User: The target is an ATP-binding protein from Tissierellia, possibly just one domain of it, and the design is an 81-residue minibinder.

Target sequence: MLNFIVGPSGSGKTKWLIDEANKDKKSGNGNIVFIDCDDSHIFSLDHDVRLVNAKDYGITSLDKLFGFIFGIVSMDYDVEKIYIDGIYSVIEINCDMLCKFKDDVDAYCKKHNLKVFMGIDIPREKLCKHAIESSIELKVE

Starting design: NKEVNNKLKTLERALKLIVRKAFKYDPKEGRKKAEELFKKFFEVLEKVANEVSDEKAMKYVEELKRIAEEYYKALKRKINQ

Structure prediction before any mutation:
């Protein structure tokens, strides 16, 4: 399933995604892909996490992102989790687009036993109902 | 030390990604970003080197440094063209 990581600026969305990806490597799970738009995290992620910069592959829409995810998983059946950070810095996204994207990704995740975690900048209360149910809200301490 | 070895492997992956950005994608934009990343790479490598206590790990640090310096010199030459 696609899960949204929501919270205000400074709530630690990026840190949460990095920490979760690094924790999963210690558990001996399958392959993990981290998609970001900022190269500054290349020193923070465990070496066994496959790191991809979305800007390098021209990912400028959610449809392109879905196609990219589909391509990764189709070529590597051992991919179990995908973490996505910062995509809202390169794609302008609204609630309707997110809800359609979630429906598309969720259908694919069920078929391929895939979990996807995506940071977004839209407040949780503005999401559609089924996106709210699959969201993790972070708060500033 | 297993934690130090993980840090060294992370630096090895970082080097491969920096080199790819410097030479294989958009040469002008990639080169400027890659120069910044090389400088940070050397900073992180030196910190990890100070944690190394065995000869195999120190040899690995020296090899990573040698390779990174060769690519950085090649990058600087290309920037000046």
């Amino acid at each position: 399933m696609l899960n949204f990581i929501v919270g205000p600026s400074g709530s630690g969305k990026t840190k949460w995604l990095i920490d979760e990806a690094n924790k999963d490597k210690k558990s001996g799970n399958g392959n993990i892909v981290f998609i970001d738009c900022d190269d500054s995290h290349i020193f923070s992620l465990d070496h066994d996490v496959r790191l991809v910069n979305a800007k390098d592959y021209g990912i400028t829409s959610l449809d392109k992102l879905f196609g990219f995810i589909f391509g990764i998983v189709s070529m590597d059946y051992d991919v179990e989790k995908i973490y996505i950070d910062g995509i809202y810095s390169v794609i302008e996204i609204n609630c309707d687009m997110l809800c359609k994207f979630k429906d598309d990704v969720d259908a694919y995740c069920k078929k391929h036993n895939l979990k996807v975690f995506m940071g977004i900048d839209i407040p949780r209360e503005k999401l559609c109902k089924h996106a709210i149910e699959s969201s993790i809200e972070l708060k500033v301490e | 030390n297993k934690e130090v070895n993980n840090k060294l492997k992370t630096l090895e992956r970082a080097l491969k990604l920096i080199v790819r950005k410097a030479f294989k994608y958009d040469p002008k934009e990639g080169r400027k970003k890659a120069e910044e990343l090389f400088k940070k790479f050397f900073e992180v490598l030196e910190k990890v080197a100070n944690e190394v206590s065995d000869e195999k790990a120190m040899k690995y640090v020296e090899e990573l440094k040698r390779i990174a310096e060769e690519y950085y010199k090649a990058l600087k030459r290309k920037i000046n063209q």

How does this design sit on the target?

Model: Its first two helices meet a short target helix and the adjoining loop. Binder T10, L11, A14, K40, F41 and V44 surround target F43, while A14, L17, I18 and L37 touch target I42. Binder R13 hydrogen-bonds to the backbone of target I42, L45, D46 and V49, and binder K21 forms salt bridges with target D39 and D56. All structures and outcomes here are computed by a structural model, so they are plausible but unmeasured.

User: Take the best design at each step as the parent. What does the mutation K21Q do?

Model: Predicted affinity falls. The model cannot place this candidate reliably, so its contacts are unknown. Neutral glutamine cannot form the lysine's salt bridges to target D39 and D56, which suggests that the charge matters.

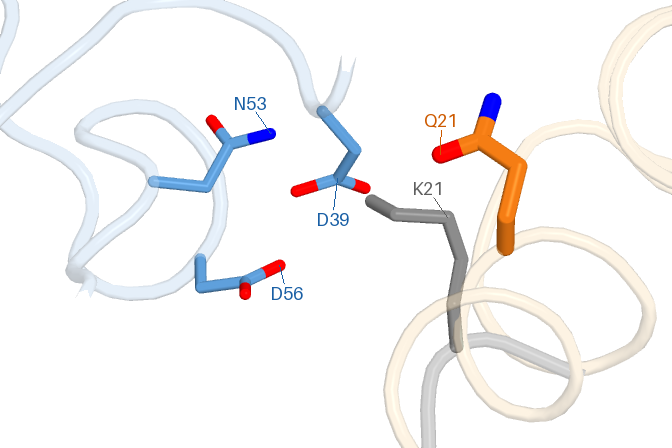
K21Q beside target D39, N53 and D56, with the old side chain gray, the new one orange and target residues blue. These views use one predicted model apiece and draw its polar contacts as dashes; the discussion ignores those that don't recur across predictions.

User: What about K9L+A14V+K40L?

Model: The calculation strongly disfavors it and finds no dependable binding position. In the parent, K9 touches target H47, A14 touches target I42 and F43, and K40 lies against F43. Valine may crowd the space that alanine fits, but the mutations cannot be judged separately.

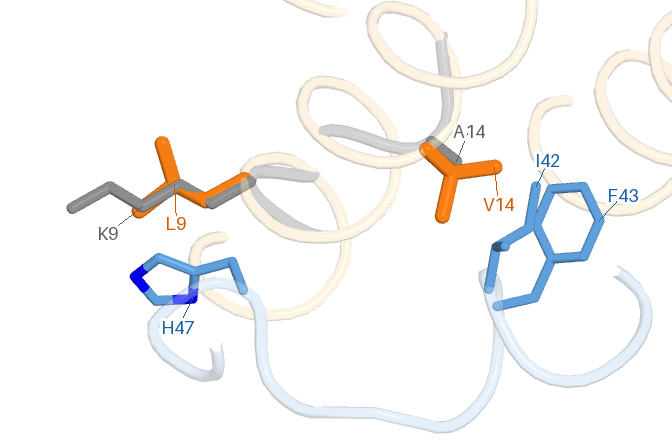
A14V and K9L laid onto the parent's pose, near target I42, F43 and H47.

User: And F41L?

Model: It is predicted to be tolerated, with about no change, and the parent stays. Leucine in helix 2 touches target F43 as phenylalanine does, so an aromatic ring seems unnecessary. Binder L11 loses touch with F43, while binder K33 reaches target D39.

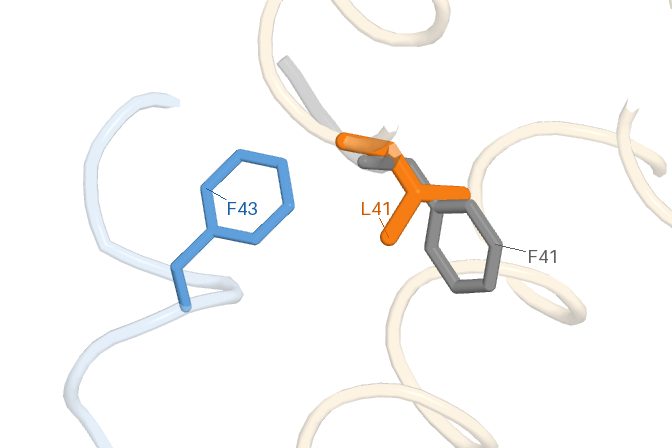
F41L beside target F43.

User: How does R13Y fare?

Model: It is a poorer predicted binder, and its placement is uncertain. Arginine can donate hydrogen bonds to several backbone carbonyls along the target loop at once, a network that a tyrosine hydroxyl is unlikely to replace.

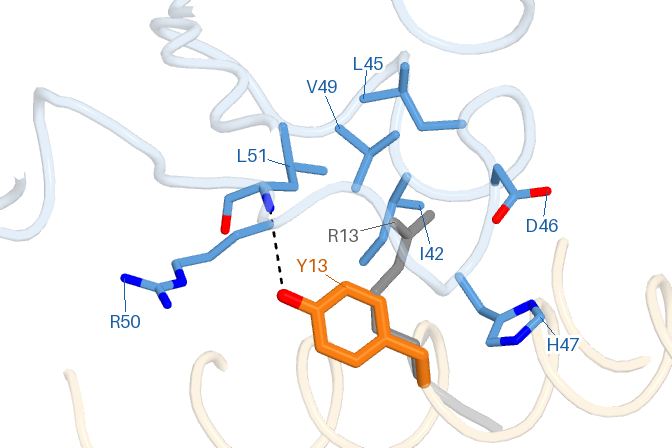
R13Y beside target I42, L45, D46, H47 and V49.

User: What happens with T10I+Y25M+Y60K?

Model: The predicted effect is positive, and this becomes the parent. In helix 1, I10 gives up threonine's hydrogen bond to the target H47 backbone but rests against target F43, D46 and H47. In the binder's loop, M25 keeps tyrosine's contact with target D56. Position 60, in helix 3, has no lasting target contact either way. Extra nonpolar surface at position 10 may help, though no mutation is isolated.

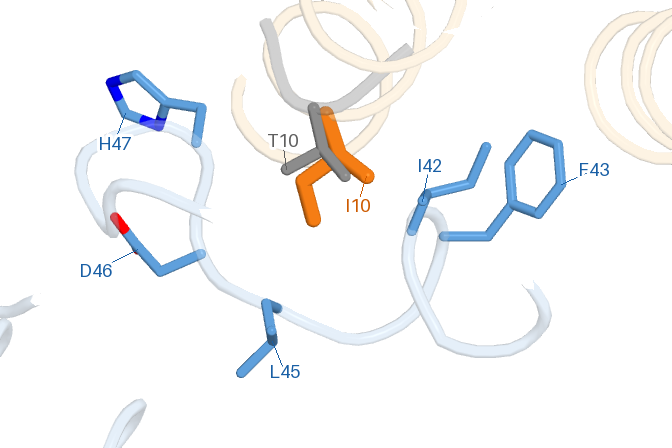
T10I near target F43, D46 and H47.

User: What does L17Y do?

Model: It gives a better predicted binder and is carried forward. Leucine in helix 1 touches only target I42. Tyrosine keeps that contact, reaches target L51 and D39, and hydrogen-bonds to D39. A ring with a polar tip appears to suit this partly nonpolar, partly acidic patch.

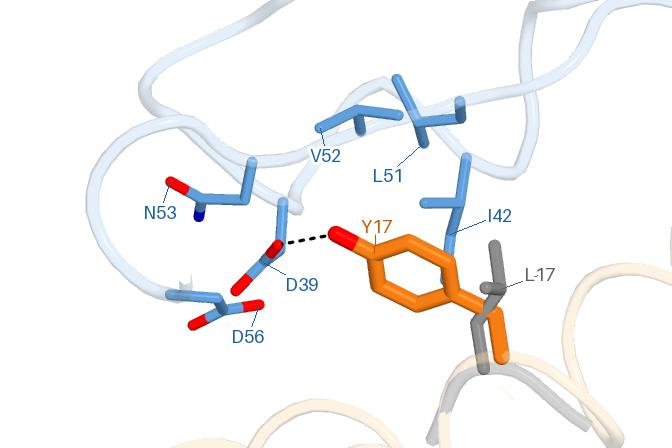
L17Y near target D39, I42 and L51.

User: And Y17R?

Model: Predicted affinity falls sharply. Arginine forms a salt bridge with target D39, touches target L51 and hydrogen-bonds to its backbone, but leaves target I42. Binder N6 also gains a hydrogen bond to target H47. The new polar bonds apparently cannot make up for the ring's fit.

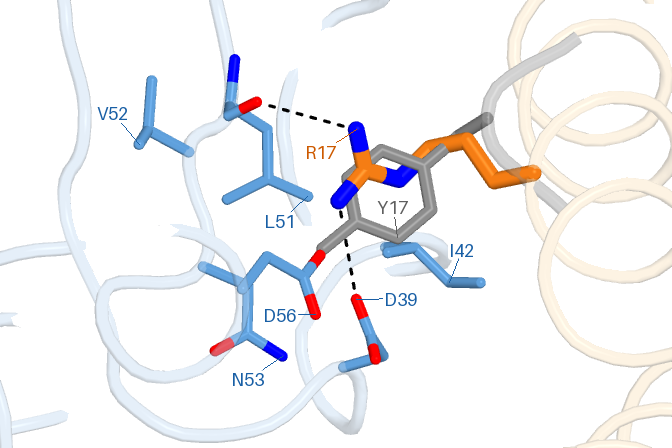
Y17R near target D39, I42 and L51.

User: What about L37I?

Model: It is predicted to be very damaging, and the model settles on no reliable arrangement. The parent's leucine, in helix 2, lies against target D39. Isoleucine is the same size but branches closer to the backbone, so shape may be the problem.

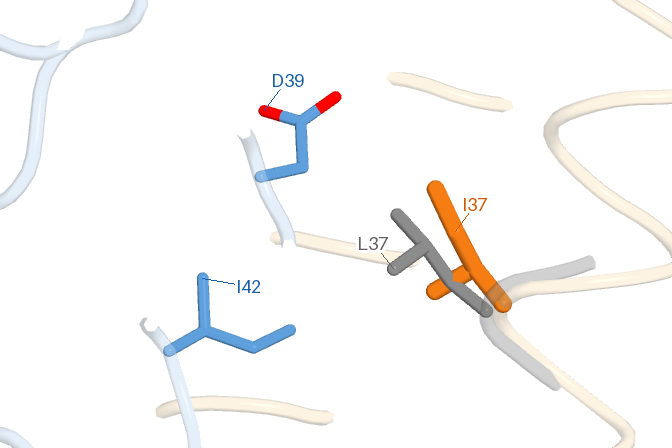
L37I laid onto the parent's pose, near target D39 and I42.

User: How does K40Q do?

Model: The calculation favors it, making it the new parent. Glutamine touches target F43 just as lysine does. Elsewhere, binder R13 gains contact with target I42 and a hydrogen bond to the target H47 backbone, while binder I10 leaves H47 and binder I18 leaves I42. A shorter, neutral side chain may let the helices settle differently.

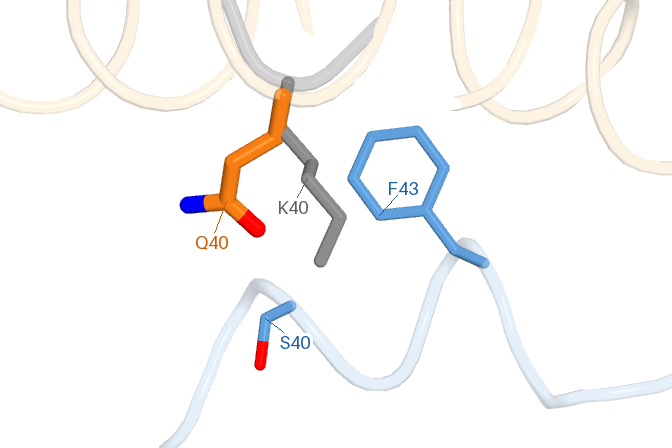
K40Q beside target S40 and F43.

User: And Q40W?

Model: The predicted effect is strongly negative, with no trustworthy placement. The space glutamine occupies beside target F43 is probably too tight for tryptophan's rigid double ring.

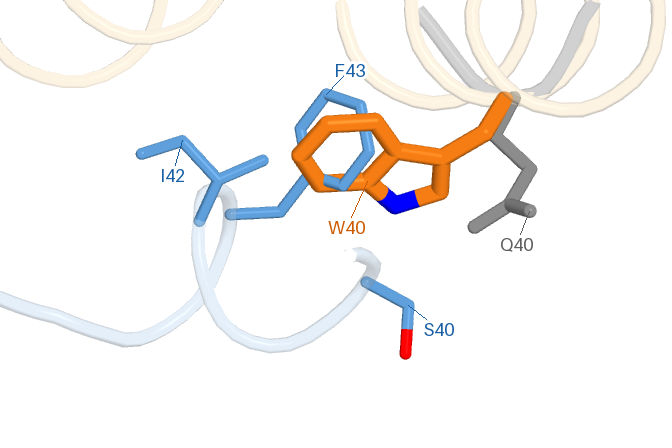
Q40W laid onto the parent's pose, near target S40, I42 and F43.

User: What comes of G30R?

Model: It is a much poorer predicted binder. Glycine, in helix 2, makes no steady target contact, whereas arginine forms a salt bridge with target D56 and hydrogen-bonds to its backbone. These gains do not explain the result; perhaps the binder's own fold has little room here.

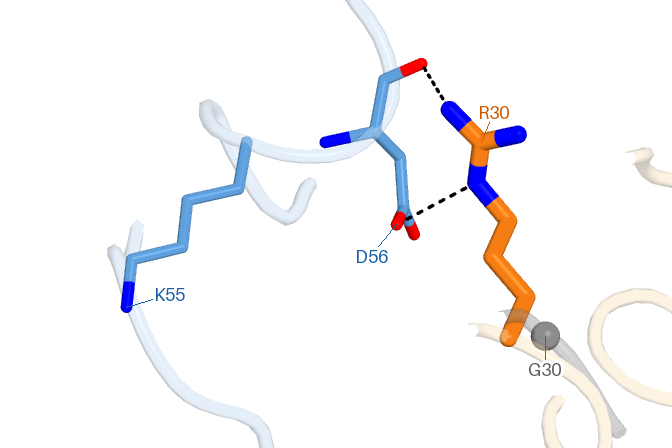
G30R near target K55 and D56.

User: What about E62K?

Model: The calculation disfavors it. Neither side chain at this helix 3 position has a persistent target contact. Binder I18 regains target I42, but binder R13 loses its contact with I42 and its bond to target H47. Any effect of the charge reversal is presumably indirect.

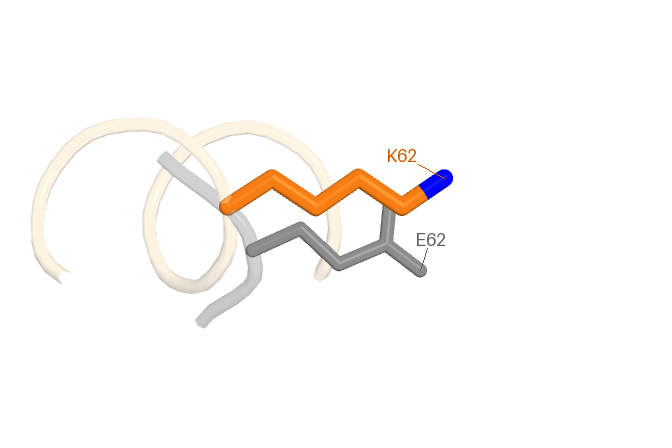
E62K, with no target residue close enough to draw.

User: And L11I?

Model: Predicted affinity drops a long way. Leucine in helix 1 reaches target F43, and isoleucine does not. Binder I10 picks up target D46, and I18 and R13 change as with E62K. Branching near the backbone may fit poorly here.

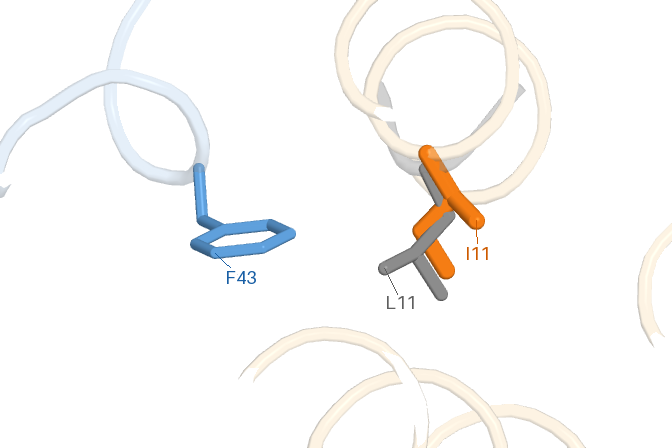
L11I near target F43.

User: How does Y17W fare?

Model: It is predicted to be highly damaging. Tryptophan keeps tyrosine's contacts, including the hydrogen bond to target D39, and adds target V52 and N53. Binder N6 bonds to target H47 and I18 regains target I42, but R13 again loses its extra contacts. The larger ring may shift the binder out of its preferred fit.

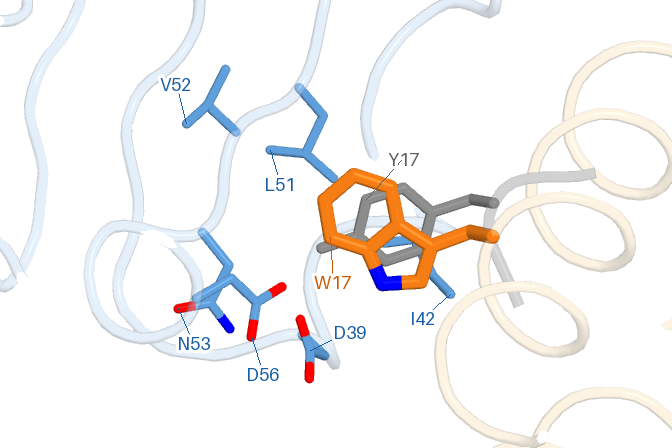
Y17W near target D39, I42, L51, V52 and N53.

User: What does L37R do?

Model: The calculation strongly disfavors it. Leucine's contact with target D39 disappears, arginine finds no steady partner, and the binder adopts a different pose. Together with L37I, this suggests that leucine's particular shape matters more than a charge opposite the aspartate.

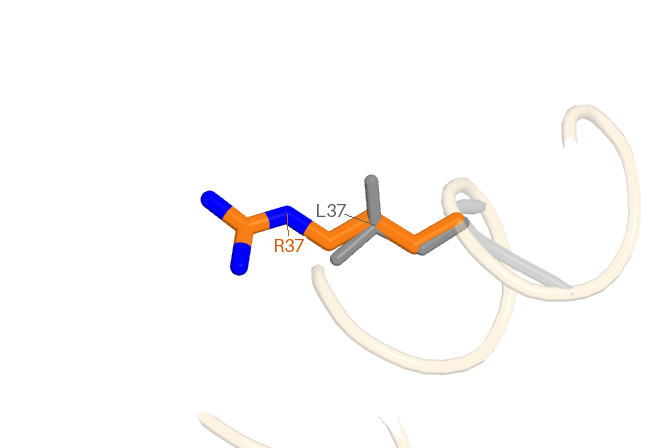
L37R, with the parent laid onto the new pose and no target residue close enough to draw.

User: And L11M?

Model: This candidate is a poorer predicted binder. Methionine preserves the contact with target F43, which may be why it costs less than isoleucine. Still, binder I18 regains target I42 and R13 loses its extra contacts, so leucine seems to seat the helix better.

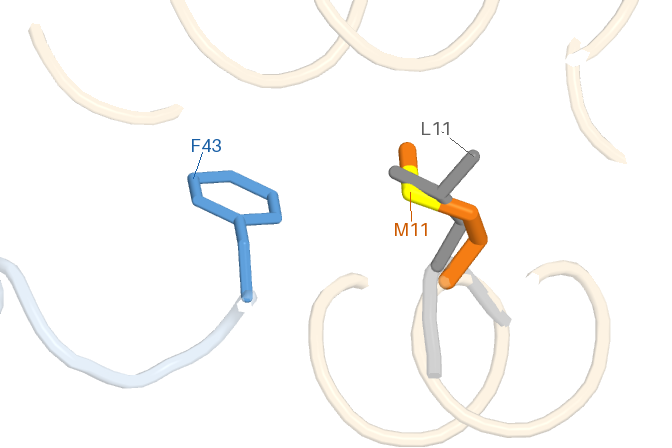
L11M near target F43.

User: What about Y17L?

Model: The predicted effect is markedly negative. Leucine touches target I42 and L51 but loses target D39, hydrogen bond included. Binder K21 fits less closely against D39 and R13 loses its extra contacts, although I10 touches target H47 and K33 bonds to the target D38 backbone. Tyrosine's combination of ring size and polar tip seems hard to replace.

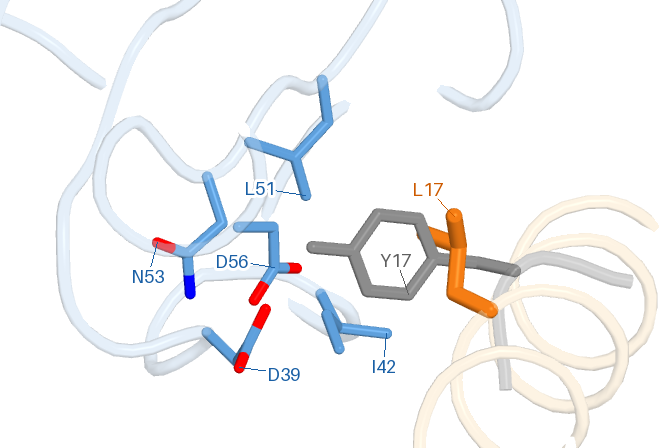
Y17L near target D39, I42 and L51.

User: And I10V+M25E+K33F?

Model: Predicted affinity falls steeply, and the binding position is unresolved. In the parent, I10, M25 and K33 touch target F43, D56 and D39, respectively. Valine offers less surface, glutamate could repel D56, and phenylalanine removes a positive charge beside D39. Any of these might contribute.

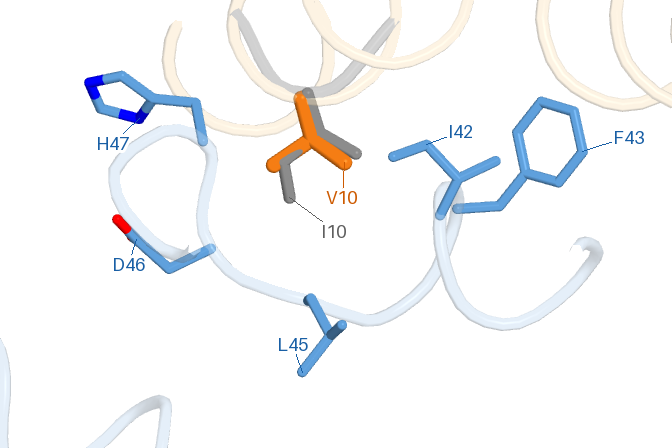
I10V laid onto the parent's pose, near target F43, D46 and H47.

User: Which design is best overall?

Model: The one carrying T10I+L17Y+Y25M+K40Q+Y60K. It is a far better predicted binder than the start, and the model is confident in its interface.

Final design: NKEVNNKLKILERALKYIVRKAFKMDPKEGRKKAEELFKQFFEVLEKVANEVSDEKAMKKVEELKRIAEEYYKALKRKINQ

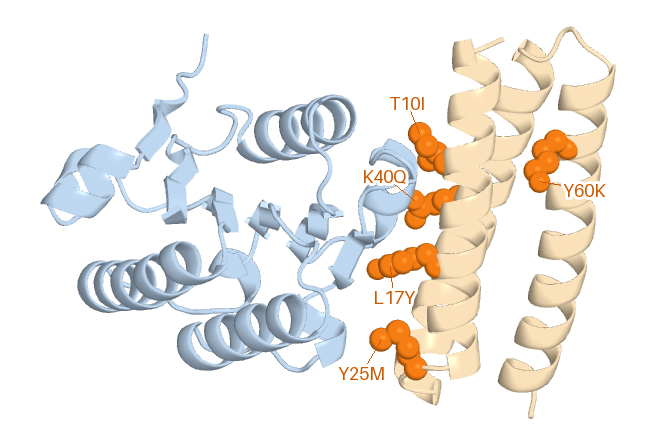
The final complex, with the target pale blue, the binder pale orange and side chains that differ from the start as orange spheres.

User: What does this target want from a binder?

Model: The predictions favor a close, mostly nonpolar fit around target F43 and I42, from binder I10, L11, A14 and F41, with leucine also tolerated at 41. Neutral glutamine is preferred at position 40. The evidence for I10 and A14 is less direct, since both vary only alongside other mutations.

On one side, they favor binder R13 bonding to the target backbone at I42 and along the L45 to V49 loop. On the other, they favor binder K21 between target D39 and D56, L37 against D39, and Y17 linking D39 to target I42 and L51. Binder R20 also hydrogen-bonds to target Y57, though its contribution is untested.

They disfavor tryptophan at binder positions 17 and 40, isoleucine at 11 and 37, and replacing R13 with tyrosine or K21 with glutamine. Although the patch is acidic, arginine at 17, 30 or 37 and lysine at 62 all lower predicted affinity. Fit appears to count for more than added charge or added contacts.